The binder covers a largely helical surface of a bacterial DUF4148 domain-containing protein, where arginines and histidines lie among small residues and a methionine.

Target sequence: MGLVLATLMITTAGIAAANTATPRVHRRAVNQHARIHQGVRSGRLTPGETARLRMGQHHVHAMAHRAKADGVVTPRERARLWHAQNRQSRHIYRLKHNARRA

The binder is a nanobody with this starting sequence: QVQLVESGGGLVQAGGSLRLSCVVSGSISSDKFVGWYRQAPGKQRELVAAIAGSSYTMYVDSVKGRFTISKDNAKKTVYLQMNSLKPEDTADYFCNLGDLDGRGLDVWGQGTQVTVSS

Co-folded model of the target and the binder:
């Protein structure tokens, strides 16, 4: 008697977004922390530059927390967070590619 | 127009303490921070410690545990308490008001010299 092959099916359940969820903001923040960390390890960021960039990461986190305090993160608040993260991304790039070294 | 006035610098022996003060002629809202920067001869000016209007603080590793930044909202003053001072802390210290939203605010004080003798 032959063996019956079992097919394992994995289905992806939809994730219902909460009115206060900011998964894209969180994912971008994690990426930006990693970019800062890489700049530290490579010597491209001085200690002062690193502290400045980490202040910027905290600022975006505080913006997201404040937006959630009302129980709903509006499209306007999501846009403001997106723009703030774009500015932070440019700042990380600029400080990692200037002439200063650790 | 916002102005910053520093005070409290001087000559101190290694192991000693100083407290720097930065009087700010305006409110420090949550999108702003006050930073203490230092510049030793021949070196770049770098952030040492910062405090946001939210009271969130940040320090570079070389001063953690020795320096404390704080603010007194009633006096509109930001302090840098510097303990266990070392000769490598010798520098001009500058207070800066900047913003975290990228709107280009960048106001500096005139600086105060700290000299730590060995």
């Amino acid at each position: 008697m032959g063996l019956v092959l079992a097919t394992l099916m994995i289905t992806t359940a939809g994730i219902a977004a909460a009115n206060t969820a900011t998964p894209r903001v969180h994912r971008r923040a994690v990426n930006q922390h990693a970019r800062i960390h890489q700049g530290v390890r490579s010597g491209r960021l001085t200690p002062g530059e690193t502290a400045r960039l980490r202040m910027g990461q905290h600022h975006v986190h505080a913006m997201a927390h404040r937006a959630k305090a009302d129980g709903v993160v509006t499209p306007r608040e999501r846009a403001r967070l997106w723009h703030a993260q774009n500015r932070q991304s440019r700042h990380i790039y600029r400080l990692k590619h200037n002439a200063r070294r650790a | 127009q916002v102005q910053l006035v520093e005070s409290g610098g001087g000559l101190v022996q290694a192991g000693g303490s100083l407290r720097l003060s930065c009087v700010v002629s305006g409110s420090i809202s949550s999108d702003k921070f006050v930073g203490w920067y230092r510049q030793a001869p021949g070196k770049q000016r770098e952030l040492v410690a910062a405090i946001a209007g939210s009271s969130y603080t940040m320090y570079v590793d070389s001063v953690k545990g020795r320096f404390t930044i704080s603010k007194d909202n009633a006096k509109k003053t930001v302090y840098l308490q510097m303990n266990s001072l070392k000769p490598e802390d010798t520098a001009d210290y500058f207070c800066n008001l900047g913003d975290l939203d990228g709107r280009g605010l960048d106001v500096w004080g005139q600086g105060t010299q700290v000299t730590v003798s060995s």

Every structure and binding outcome here comes from computation, and nothing is measured. Numbering runs sequentially along each chain and follows no antibody scheme.

At the start, binder Phe33 in CDR1, Ala50, Tyr56 and Met58 in CDR2, and Leu100 in CDR3 surround target Met55. Each mutant is made from the template, meaning the best design so far, and compared with it.

## Mutant 1

What do S30Q, Y56F, D101H and G102E do together?

Prediction: Computed binding goes down sharply, and the binder cannot be placed reliably. The swaps remove the hydroxyl of binder Tyr56 and replace Asp101, which hydrogen bonds to target His59. Either loss might matter, but neither is tested separately here.

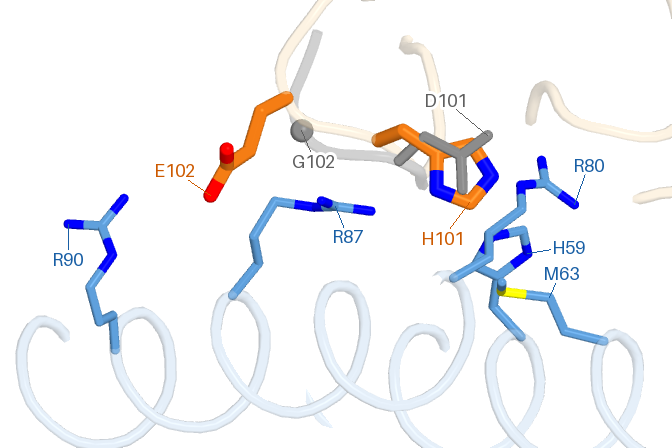
D101H and G102E are overlaid on the template's pose near target His59, Arg87 and Arg90, with old side chains gray, new ones orange and target residues blue. The close-ups each come from a single predicted structure, whose polar contacts are dashed; the text goes by what most predictions agree on, which may be fewer bonds.

## Mutant 2

How does the binder fare with S30E, D31L, F33Y and Y56P?

Prediction: It is a far poorer predicted binder, with no dependable pose. Binder Phe33 and Tyr56, both resting on target Met55, change at once. Proline removes an aromatic surface and constrains the backbone, though the other swaps may share the blame.

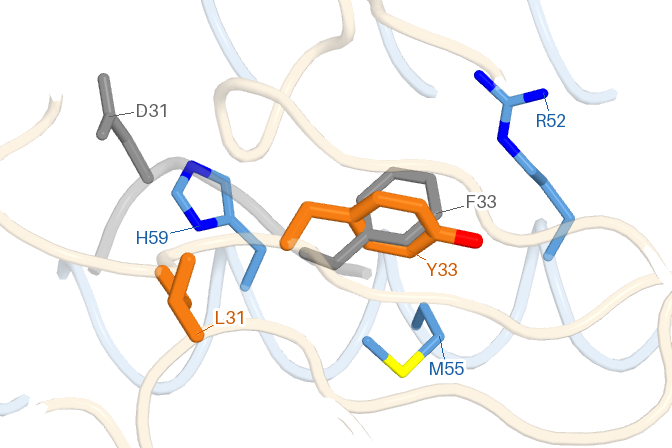
F33Y and D31L are overlaid on the template's pose beside target Arg52, Met55 and His59.

## Mutant 3

What happens with F33W alone?

Prediction: The modelled interface deteriorates severely. Binder Phe33 lies against target Arg52 and Met55, whereas tryptophan yields no trustworthy placement. Its larger ring system may not fit there.

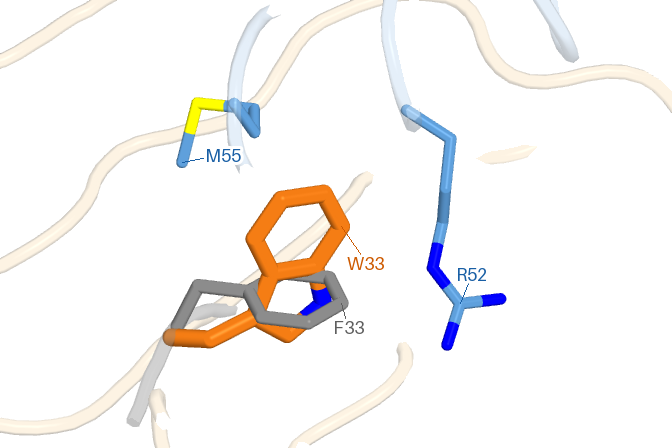
F33W is overlaid on the template's pose beside target Arg52 and Met55.

## Mutant 4

What about F33V at the same position?

Prediction: The modelled interface improves, and this mutant becomes the template. Binder Val33 keeps the contact with target Met55 and lets go of Arg52. Binder Gln44 gains a hydrogen bond to the backbone of target Arg101, and binder Gly102 a backbone hydrogen bond with target Arg94. Binder Asp101 trades its hydrogen bonds to target His59 and Arg87 for packing against Arg87. A smaller side chain may let the nanobody settle differently.

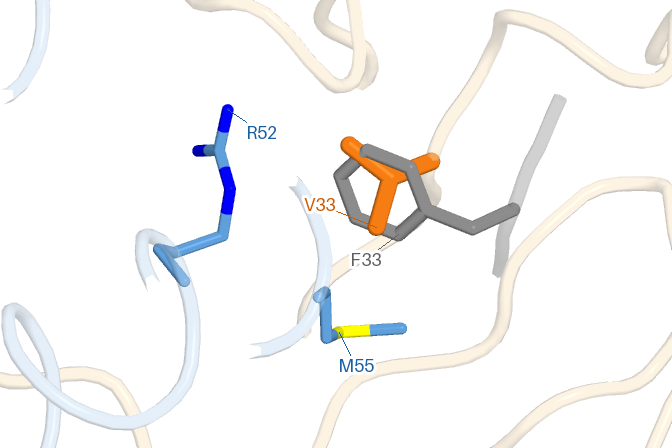
F33V is shown with target Arg52 and Met55.

## Mutant 5

How does M58W affect this template?

Prediction: Computed binding drops steeply. Binder Met58 lies across target Ala51, Arg54 and Met55, while the mutant finds no reliable pose. In this setting, a rigid ring may be unable to follow the helix as flexible methionine does.

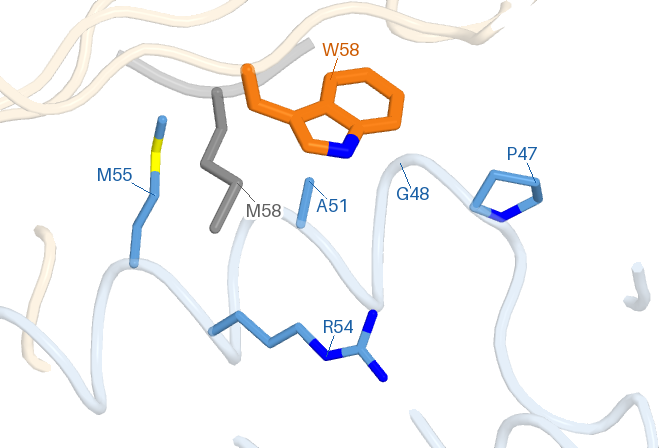
M58W is shown with target Pro47, Gly48, Ala51, Arg54 and Met55.

## Mutant 6

What is the effect of Y56L in CDR2?

Prediction: Predicted binding is greatly reduced. Binder Leu56 touches target Met55 and His58 just as tyrosine does, so the contacts do not explain the loss.

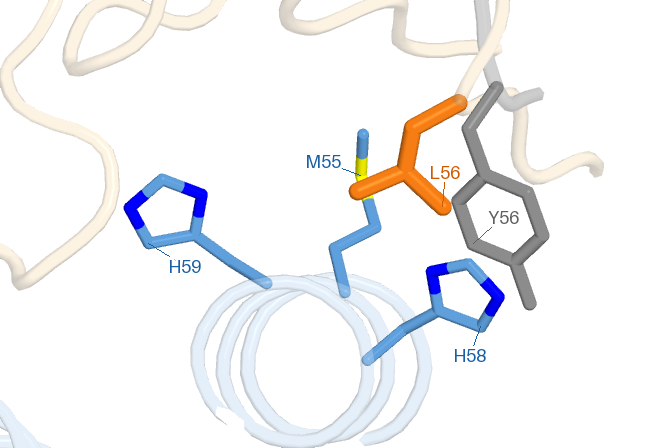
Y56L appears beside target Met55, His58 and His59.

## Mutant 7

What follows from D101G in CDR3?

Prediction: This is a much poorer predicted binder, and its placement is uncertain. Binder Asp101 leans on target Arg87 and forms a salt bridge with it. Glycine has no side chain for either role and may also loosen the loop.

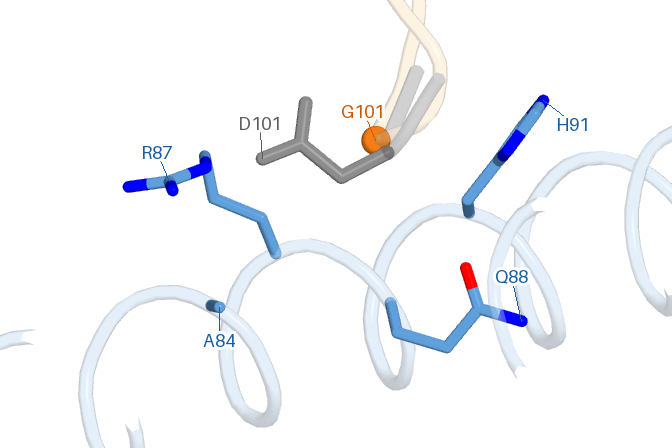
D101G appears with target Ala84, Arg87, Gln88 and His91.

## Mutant 8

How does the template respond to M58Y?

Prediction: The modelled interface deteriorates markedly. Binder Tyr58 still reaches target Ala51 and Met55 but misses Arg54. Binder Gln44 loses its hydrogen bond to target Arg101, and binder Val60 leaves target Pro47. A new backbone hydrogen bond between binder Leu100 and target His91 apparently cannot compensate.

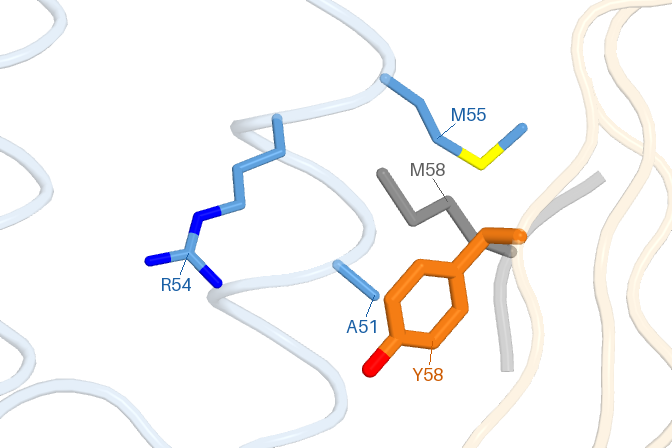
M58Y is drawn with target Ala51, Arg54 and Met55.

## Mutant 9

What comes of combining S30L, V33E, Y56Q and N96W?

Prediction: Computed binding goes down, and the binder adopts a different pose. Binder Glu33 exchanges valine's contact with target Met55 for a salt bridge to Arg54 and a hydrogen bond to His58. Binder Trp96 meets target His58 and His61, while binder Gln56 only grazes the surface. Attractive new contacts need not make up for the arrangement they replace.

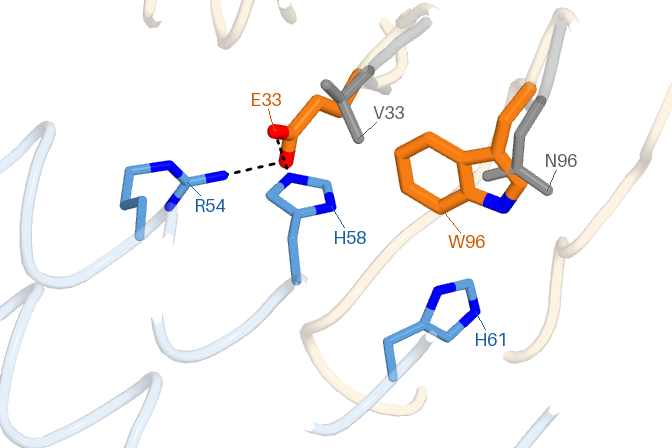
V33E and N96W are shown near target Arg54, His58 and His61, with the old binder overlaid on the new pose.

## Mutant 10

What results from S30A, A52V, L100T and D101L?

Prediction: Predicted binding is strongly reduced. Binder Val52 presses against target Met55, and binder Leu101 reaches target Gly56, Ala84, Arg87 and Gln88, without aspartate's salt bridge. Binder Thr100 hydrogen bonds to target His59 but abandons Met55, and framework contacts from binder Gln44 and Val60 disappear. No single swap can be held responsible.

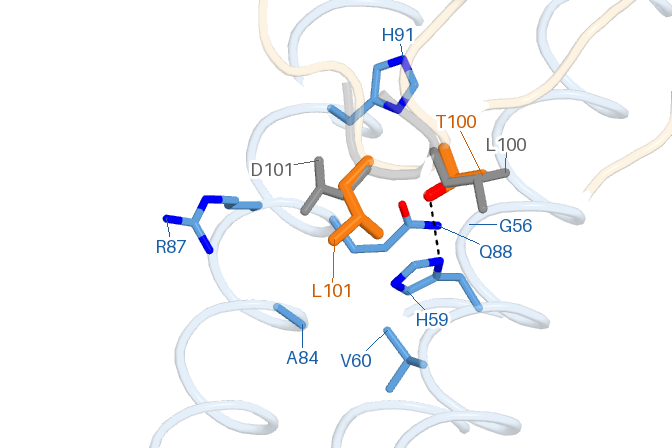
D101L and L100T are drawn with target Gly56, His59, Ala84, Arg87 and Gln88.

## Mutant 11

What does Y56H do?

Prediction: It makes a far poorer predicted binder. Binder His56 keeps tyrosine's partners, target Met55 and His58, leaving the cause unclear. An aromatic ring alone does not seem sufficient.

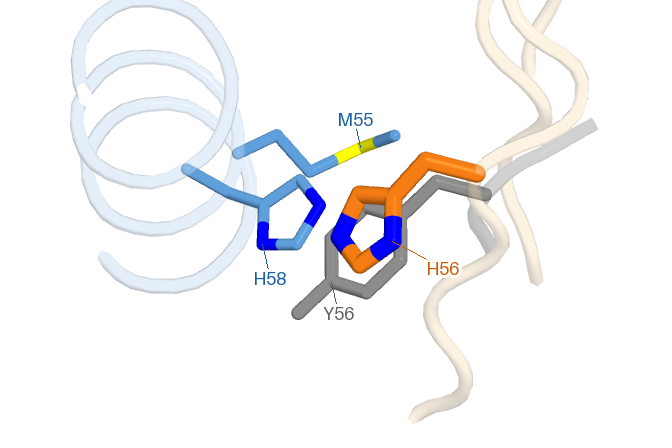
Y56H is shown beside target Met55 and His58.

## Mutant 12

How do Y56L, M58W, D101L and R103Q behave together?

Prediction: Computed binding goes up greatly, and all four swaps enter the template. Binder Leu56 stays on target Met55 and His58. Binder Trp58 covers target Pro47 and Ala51, giving up Arg54 and Met55. Binder Leu101 exchanges the salt bridge for packing among target Gly56, His59, Val60, Ala84 and Gln88, a partly nonpolar patch spanning two helical stretches. Binder Gln103 still touches target Arg87 but no longer puts a positive charge beside it. Binder Val33, Gln44 and Val60 lose contacts.

Better burial and less repulsion are plausible reasons, but no swap earns the credit individually. Y56L and M58W are each harmful alone, and D101L also occurs in mutant 10, so their value seems to depend on their neighbours.

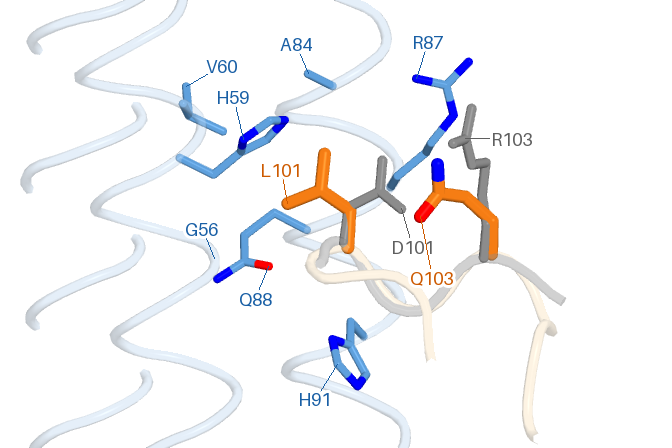
D101L and R103Q appear with target Gly56, His59, Val60, Ala84, Arg87 and Gln88.

## Mutant 13

What is the effect of S30Y in CDR1?

Prediction: Predicted binding is essentially unchanged, and the template keeps Ser30. A backbone hydrogen bond with target His59 gives way to packing against the same residue, apparently an even trade.

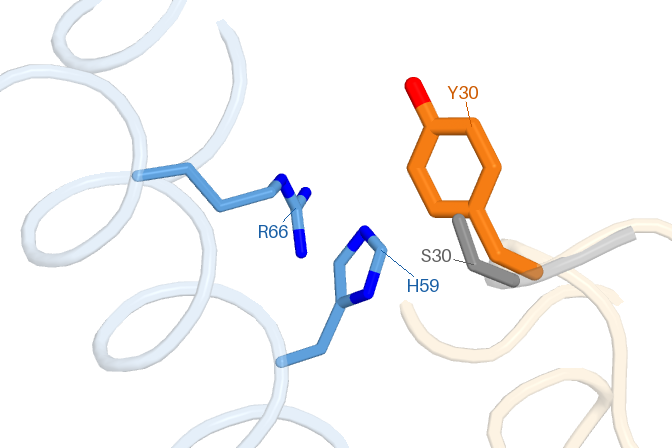
S30Y is drawn with target His59 and Arg66.

## Mutant 14

What happens when CDR3 carries L105P?

Prediction: This is a better predicted binder, and Pro105 is carried forward. Neither leucine nor proline makes lasting contact with the target. Elsewhere, binder Asp106 gains a salt bridge to target Arg52, binder Gly102 a backbone hydrogen bond with target His91, and binder Gln44 packing against target Arg100. Proline restricts the backbone and may hold the loop in a suitable shape.

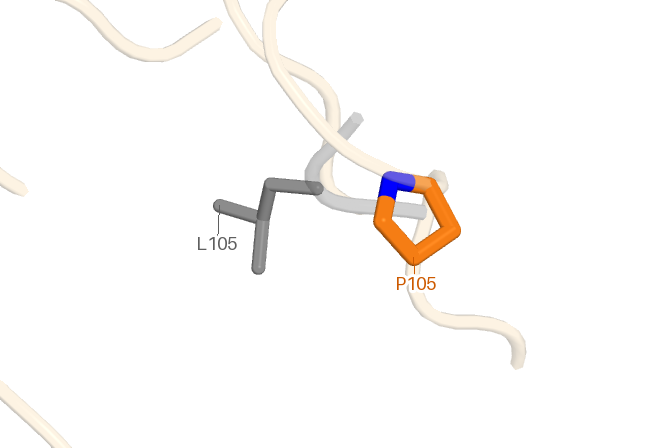
L105P is shown with no target residue near enough to draw.

## Mutant 15

How does the template fare with D31P, L100F, L101F and G102K?

Prediction: The modelled interface deteriorates badly. The binder's new phenylalanines retain the leucines' partners and add others, and its Pro31 meets target His59. However, binder Lys102 lacks glycine's backbone hydrogen bond with target His91, and binder Val33 leaves target Arg52. Crowding in CDR3 is possible, though the swaps cannot be disentangled.

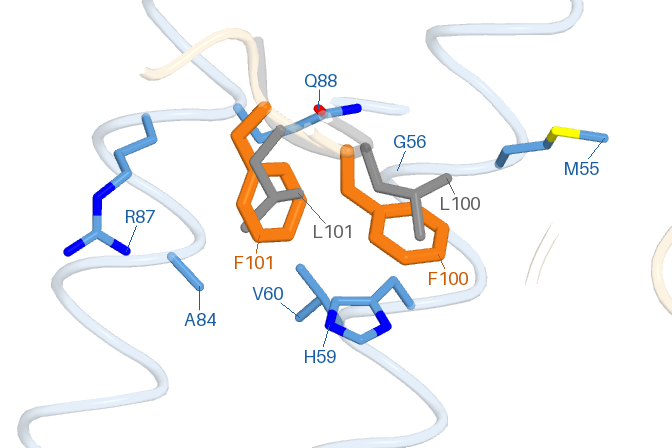
L101F and L100F appear with target Met55, Gly56, His59, Val60, Ala84, Arg87 and Gln88.

## Mutant 16

What follows from L101V?

Prediction: Computed binding holds about steady, so Leu101 stays. The binder's shorter valine reaches target Arg87 and Gln88 but not Gly56, His59, Val60 or Ala84. A new hydrogen bond from binder Gln103 to target Arg87 may offset the lost packing.

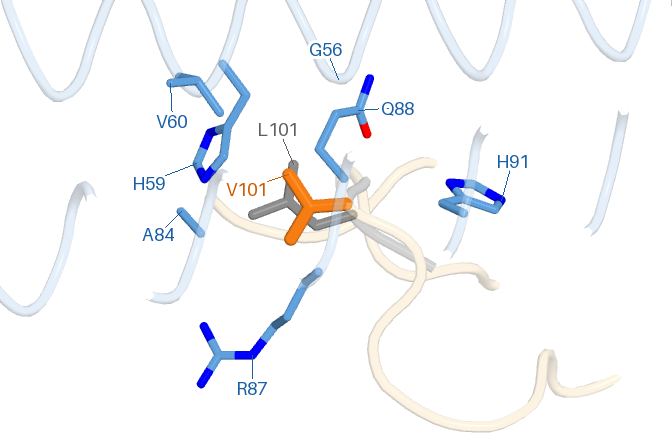
L101V is shown with target Gly56, His59, Val60, Ala84, Arg87 and Gln88.

## Mutant 17

What does G102T do at the next position?

Prediction: Predicted binding is much reduced. Binder Gly102 makes backbone hydrogen bonds with target His91 and Arg94, and threonine replaces these with packing against target Arg87. Binder Gln103 and Gln44 also lose their packing. The loop may need a backbone shape that glycine adopts easily.

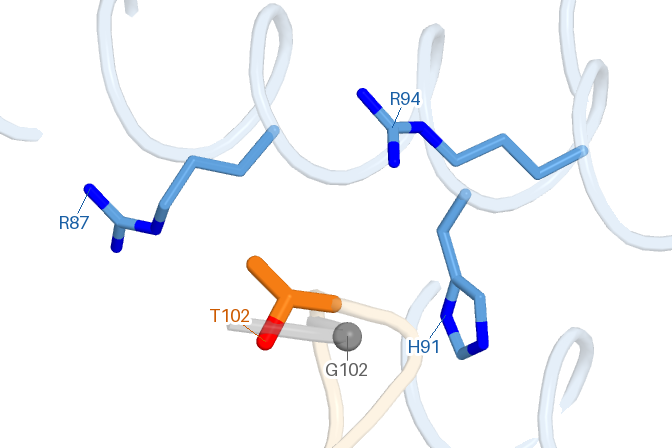
G102T is drawn with target Arg87, His91 and Arg94.

## Mutant 18

How does A50Q affect the design?

Prediction: Computed binding goes down. Binder Gln50 touches target Met55 as alanine does. Target Arg52 gains a backbone hydrogen bond with binder Asp99 but loses its bond to binder Tyr37, and binder Gln44 leaves target Arg100. The longer, polar side chain may disturb the surrounding fit.

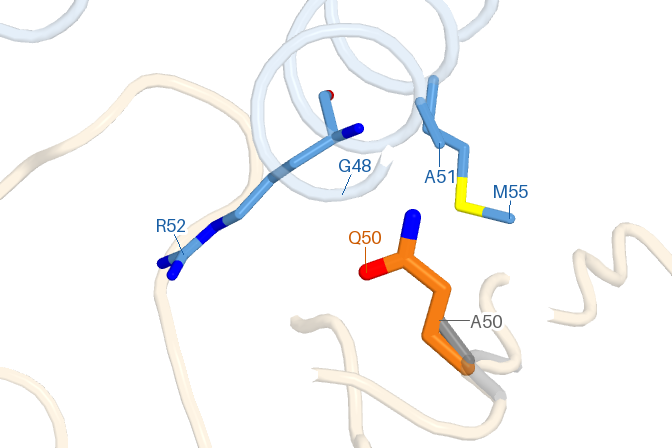
A50Q appears with target Gly48, Ala51, Arg52 and Met55.

## What the predictions favor

The best design is mutant 14, a far better predicted binder than the start. It carries F33V, Y56L, M58W, D101L, R103Q and L105P.

Final sequence: QVQLVESGGGLVQAGGSLRLSCVVSGSISSDKVVGWYRQAPGKQRELVAAIAGSSLTWYVDSVKGRFTISKDNAKKTVYLQMNSLKPEDTADYFCNLGDLLGQGPDVWGQGTQVTVSS

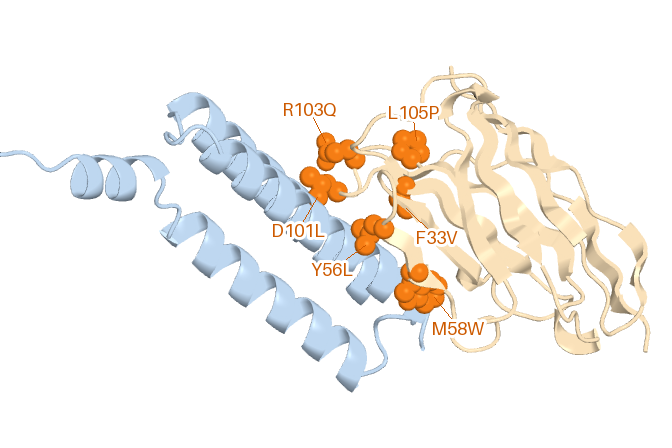
The final complex shows the target in pale blue, the binder in pale orange and side chains that differ from the start as orange spheres.

The predictions favor nonpolar cover along the target helix from Pro47 to His59. Binder Ala50, Leu56 and Leu100 surround target Met55, while binder Trp58 and Leu47 lie over target Gly48. Compact side chains are preferred at binder positions 33 and 50. The binder's Leu56 and Trp58 are supported only as a set with Leu101 and Gln103.

In CDR3, the models favor an aliphatic residue at 101, either leucine or valine, followed by glycine at 102 for backbone bonds with target His91 and Arg94. Neutral binder Gln103 sits beside target Arg87, and binder Pro105 appears to help indirectly. Binder Tyr37 and Asp106 supply polar partners for target Arg52.

The predictions argue against tryptophan at binder position 33, glutamine at 50, glycine at 101, threonine at 102, and the isolated swaps tried at 56 and 58. Added contacts do not guarantee better modelled binding, and a swap that loses alone can still belong to a favorable combination.